# A helical minibinder against a bacterial relaxase domain

The surface we are looking at is a loop and the helix that follows it, on a bacterial relaxase/mobilization nuclease domain protein. The loop presents cysteine, histidine, alanine and threonine. The helix adds an isoleucine and a leucine among polar neighbours, and charged side chains flank the patch.

Here is the target: MAITKIHPIKSTLNLAIDYITKSEKTDEKILVSSFKCHPATAHIQFLKTREDNDTKGTVLARHLIQSFLPGEVDAIKAHEIGMKLCKKILKEDYEFVLATHIDRGHIHNHIIFNNVNYKTGKCYQSNKKITIKLGIKVMNYVKKISFQSLINIMKLTKENIKLRVNLGTNMTKIRKEILGSLNYDLI

And here is our starting design, a minibinder of 63 residues: SLEEVLADTKQIIVASDYLYRLLKKRGRSPGGLREARSIAKQIRELAEALVKEIEKYIEEVNQ

None of these binders has been made or tested, so every structure and every effect on binding is a computed prediction. We compare each variant with the reference, meaning the best design so far.

## The first helix and its neighbours

Glutamate in place of Ala15 is predicted to be neutral for binding, relative to the reference. The alanine, on the binder's first helix, rests against target Thr41, whereas the glutamate meets target His38 in a different pose. The longer side chain seems to be accommodated by repositioning the binder, and we keep alanine.

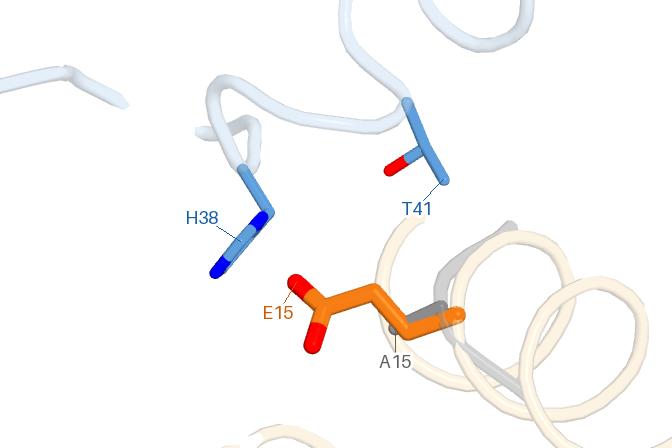
Glutamate (orange) in place of binder Ala15 (gray), with target His38 and Thr41 in blue. Throughout, dashed lines are the polar contacts of just the one model drawn; the description keeps to bonds found in a majority of the models.

The variant with leucine in place of Gln11 is modelled as a worse binder than the reference. This first-helix glutamine lies against target Cys37 and His38 and hydrogen-bonds to target Gln45. With leucine, no reliable pose emerges. Leucine has similar bulk but no hydrogen-bonding group, which suggests that the amide matters.

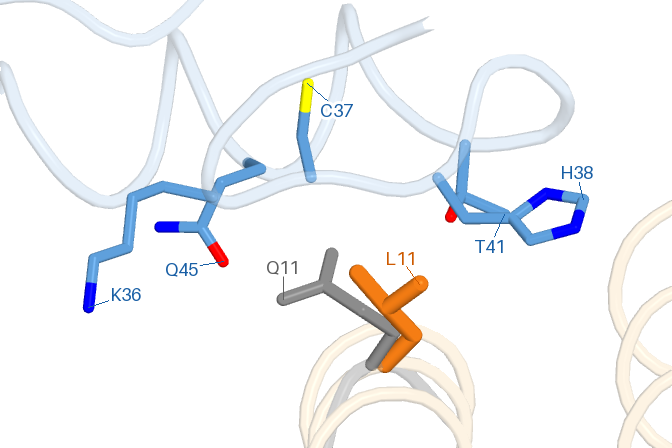
Leucine in place of binder Gln11, near target Cys37, His38 and Gln45.

Leucine in place of Ile39, with arginine in place of Leu46, is predicted to reduce affinity. On the reference's second helix, Ile39 touches target Ile44, and Leu46 covers target His38 and Thr41. The variant cannot be placed with confidence. A long, charged arginine may fit poorly against the loop, but we cannot separate the two replacements.

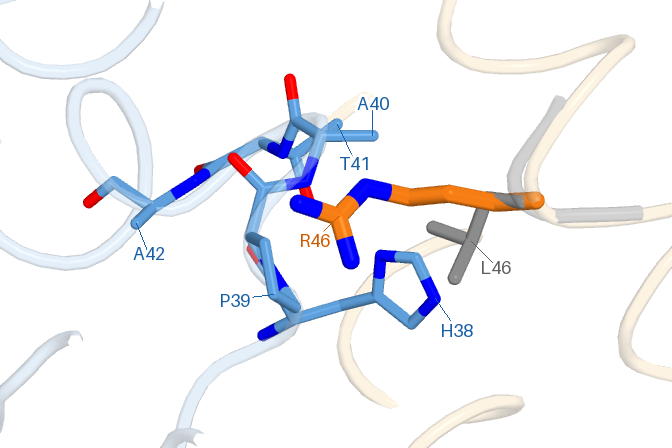
Arginine in place of binder Leu46, beside the target stretch from His38 to Ala42.

With glutamate in place of Arg21, the design is expected to bind more weakly. The arginine reaches from the first helix to form a salt bridge with target Glu51. The variant's pose is uncertain, but reversing the charge plausibly turns that attraction into repulsion.

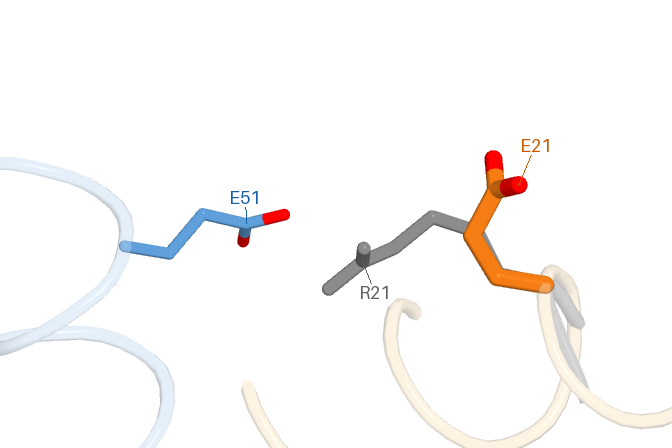
Glutamate in place of binder Arg21, with target Glu51.

Predicted binding also deteriorates with glutamate in place of Gln11, and no dependable pose is found. Glutamate has nearly the shape of glutamine, but it is charged and cannot donate a hydrogen bond. Either difference could upset the contacts with target Cys37, His38 and Gln45.

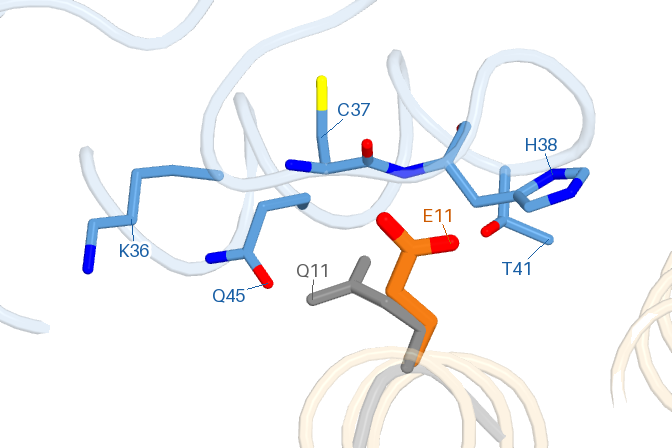
Glutamate in place of binder Gln11, near target Cys37, His38 and Gln45.

## Around the target's helix

Relative to the reference, leucine in place of Gln42 is predicted to bind about the same. At this second-helix position, both side chains only graze target Ala40, His43 and Ile44, but the pose shifts. Binder Gln11 moves its hydrogen bond from target Gln45 to Thr41, and binder Lys25 gains a salt bridge with target Glu51. Meanwhile, binder Val14 and Ala15 lose their packing against target Lys48 and Thr41. Gains and losses appear to cancel, and glutamine stays.

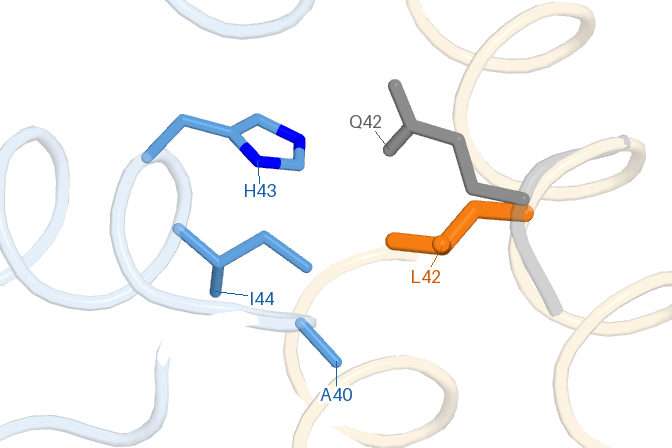
Leucine in place of binder Gln42, with target Ala40, His43 and Ile44.

Tyrosine in place of Gln11, together with valine in place of Tyr18, is computed to be detrimental to binding. In the reference, Tyr18 lies across target Ile44 and Leu47, while Gln11 bonds to target Gln45. The variant has no clear pose. Valine may be too short to cover that hydrophobic pair, the new ring may crowd the loop, or both.

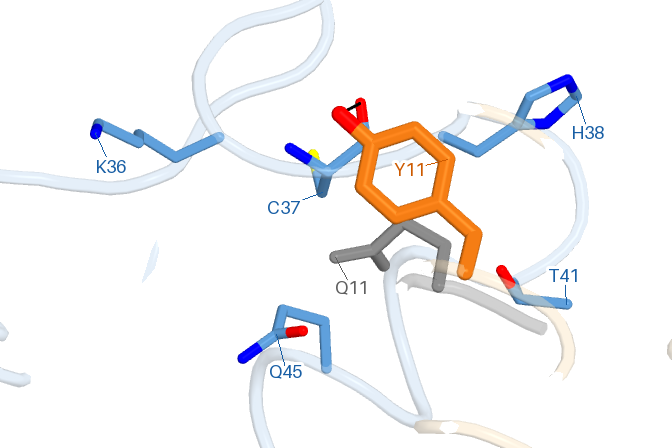
Tyrosine in place of binder Gln11, near target Cys37, His38 and Gln45.

## The second helix and the target's loops

The variant with glutamate in place of Lys56 is predicted to be a far better binder than the reference. Neither side chain, far along the second helix, makes a steady contact with the target, so contacts do not explain this. Longer-range electrostatics or an effect on the binder's own fold are possibilities. This becomes our reference, and Glu56 carries forward.

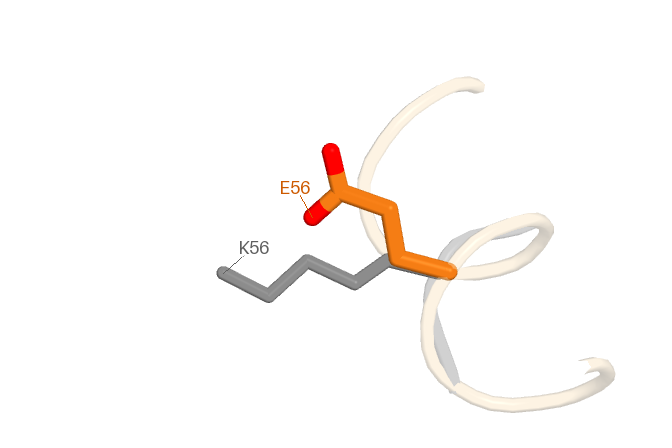
Glutamate in place of binder Lys56, with no target residue near enough to be drawn.

Serine in place of Gln42, with asparagine in place of Leu46, greatly reduces predicted affinity. In the present reference, Gln42 hydrogen-bonds to target Asn14, and Leu46 sits against target His38 and Thr41. We have no trustworthy pose for the variant. Serine may fall short of its partner, and polar asparagine may be costly to bury, but their shares are unknown.

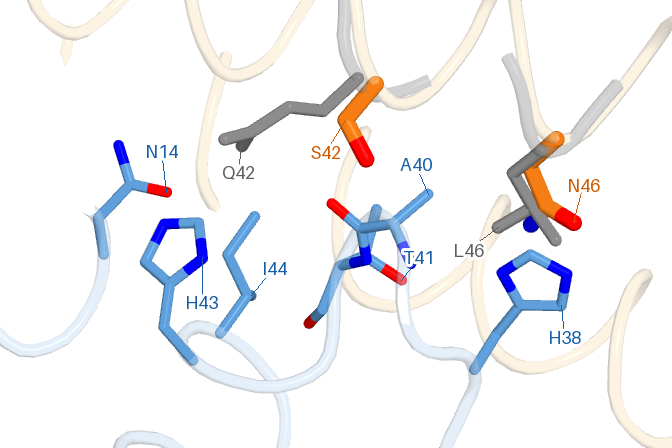
Serine and asparagine in place of binder Gln42 and Leu46, with target Asn14, His38 and Thr41.

With phenylalanine in place of Gln11, the design is expected to bind far more weakly. Glutamine here nestles against target Cys37, His38 and Gln45, keeping its hydrogen bond, while the variant's placement is unresolved. The ring is bulkier and cannot make that bond, and either could account for the loss.

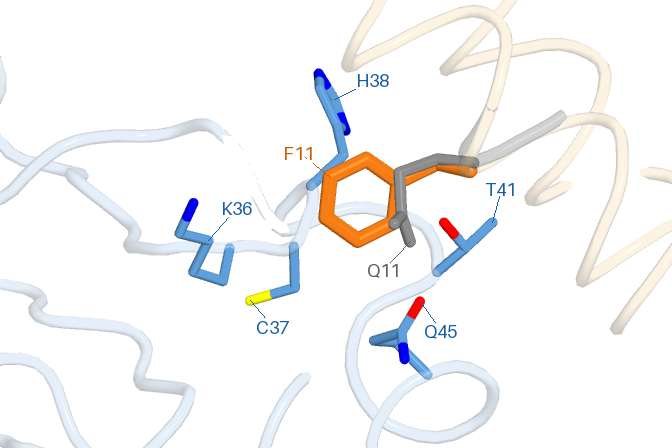
Phenylalanine in place of binder Gln11, near target Cys37, His38 and Gln45.

Modelled binding deteriorates sharply with arginine in place of the binder's Glu45. That glutamate forms a salt bridge with target Lys29 and leans on target Ala40. Arginine yields no convincing pose, presumably because it brings a larger, positive side chain up to the lysine.

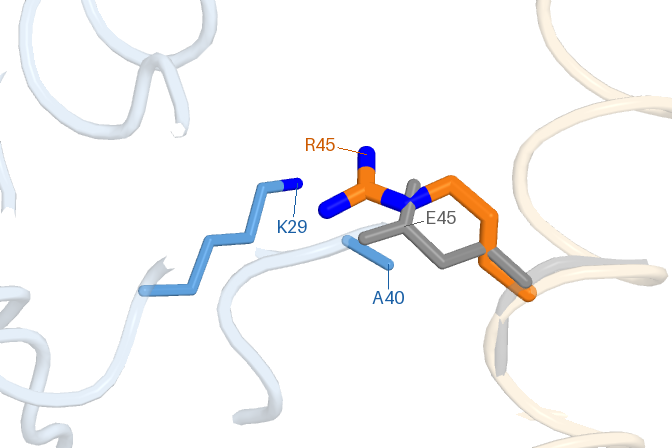
Arginine in place of binder Glu45, with target Lys29 and Ala40.

Relative to the reference, glutamine in place of Glu45 is predicted to bind worse. It preserves the contact with target Ala40 but loses the salt bridge to target Lys29. Notice the order: removing the negative charge hurts, and reversing it hurts more. We can reasonably infer that the charge itself contributes.

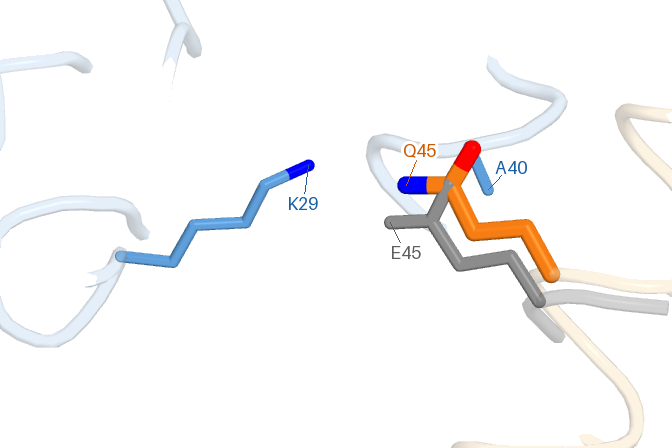
Glutamine in place of binder Glu45, with target Lys29 and Ala40.

Valine in place of both Ile39 and Leu46 is predicted to benefit binding. The smaller side chains keep the same partners: target Ile44 for Val39, and target His38 and Thr41 for Val46. Binder Gln42 also gains a hydrogen bond to target His43. Perhaps less hydrophobic bulk lets the helix settle more comfortably, though neither replacement can be credited alone. Both valines join Glu56 in the reference.

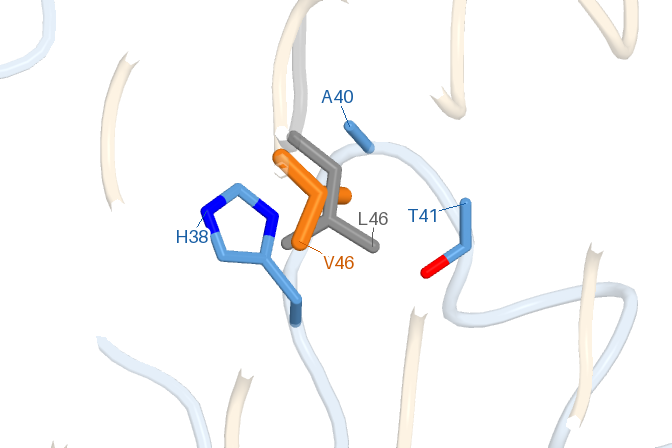
Valine in place of binder Leu46, with target His38, Ala40 and Thr41.

## Around target His38 and Thr41

The variant with tyrosine in place of Gln11 and arginine in place of Ile43 is computed to be a far worse binder. In the reference, Gln11 packs against the loop and bonds to target Gln45, while Ile43, on the second helix, only brushes target Thr41. The variant lacks a reliable pose. Losing glutamine fits what we have already seen, but the arginine may contribute too.

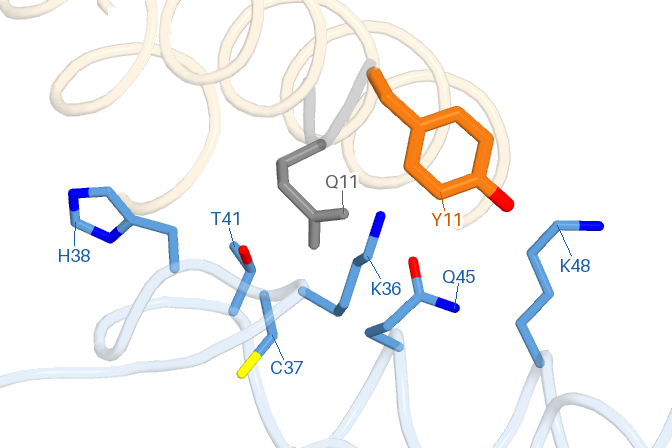
Tyrosine in place of binder Gln11, near target Cys37, His38, Gln45 and Lys48.

Aspartate in place of Ala49 is predicted to enhance affinity. In the current reference, this second-helix alanine hardly reaches target His38, whereas aspartate hydrogen-bonds to it. A short carboxylate is a natural partner for a histidine ring, and the added bond probably explains the gain. Asp49 enters the reference.

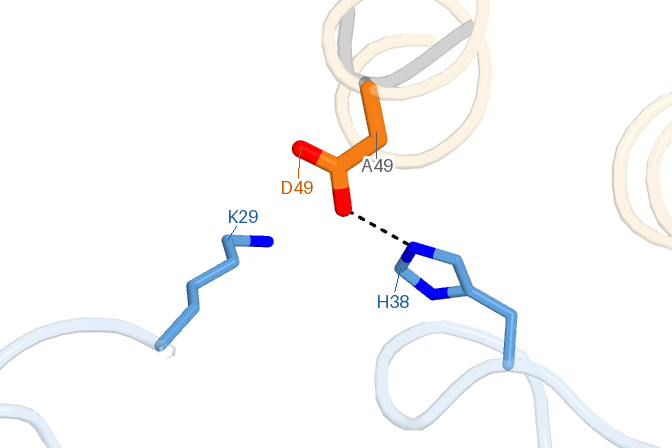
Aspartate in place of binder Ala49, with target Lys29 and His38.

With histidine in place of Asp8 and asparagine in place of Val46, the design is expected to bind far more weakly. Asp8, on the first helix, merely skims target His38, while Val46 presses against that histidine and target Thr41. No firm pose emerges. We might suspect the loss of nonpolar packing, but asparagine has come with a second replacement both times.

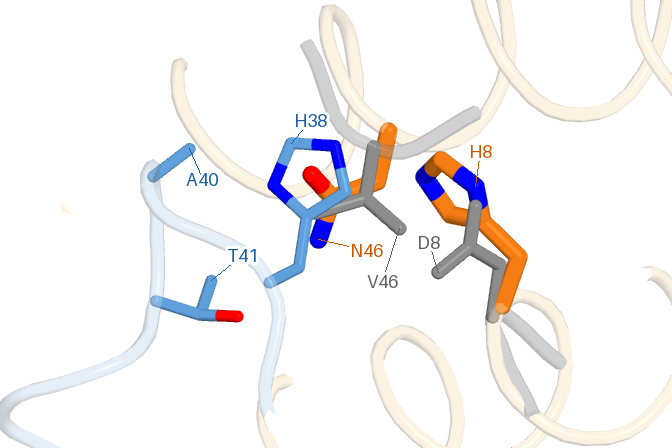
Histidine and asparagine in place of binder Asp8 and Val46, with target His38, Ala40 and Thr41.

Predicted binding remains comparable with lysine in place of Arg26 and glycine in place of Gln42. Neither side chain at position 26, on the first helix, holds a steady target contact. Glycine gives up the hydrogen bond to target Asn14 and only grazes target Ala40 and Thr41, and binder Val46 loses its packing against that threonine. The contacts do not explain why this costs so little. The reference stands.

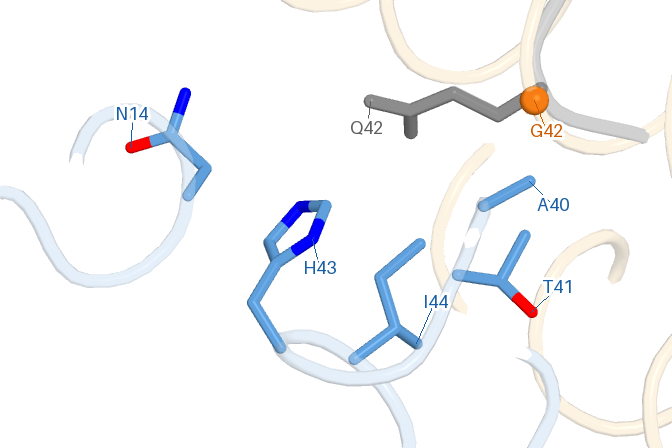
Glycine in place of binder Gln42, with target Asn14, Ala40 and Thr41.

## The interface as a whole

The best design carries Val39, Val46, Asp49 and Glu56. It is predicted to bind far better than the starting design, and its interface is modelled with confidence.

Its sequence is: SLEEVLADTKQIIVASDYLYRLLKKRGRSPGGLREARSVAKQIREVAEDLVKEIEEYIEEVNQ

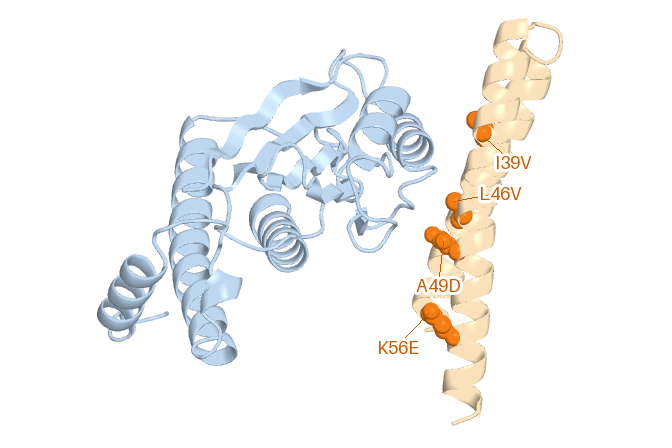
The final complex, with the target pale blue, the binder pale orange and side chains that differ from the start as orange spheres.

So what does this target want? On the binder's first helix, the predictions favor glutamine at position 11, lying against target Cys37 and His38 and bonding to target Gln45. Binder Val14, Ala15 and Tyr18 supply packing against target Lys48, Thr41 and Ile44, although no variant shows that any of them is individually required.

On the second helix, they favor compact hydrophobic side chains at positions 39 and 46, taken as a pair, and aspartate at 49 facing target His38. Position 42 is more permissive than its contacts suggest. They also favor complementary charges on the flanks, with binder Arg21 opposite target Glu51 and binder Glu45 opposite target Lys29, along with glutamate at 56, away from direct contact.

What they disfavor is an aliphatic, aromatic or acidic substitute for Gln11, a reversed charge at either salt bridge, or a neutral amide at binder position 45. More tentatively, they argue against polar or charged side chains at position 46, where the binder covers the target's loop.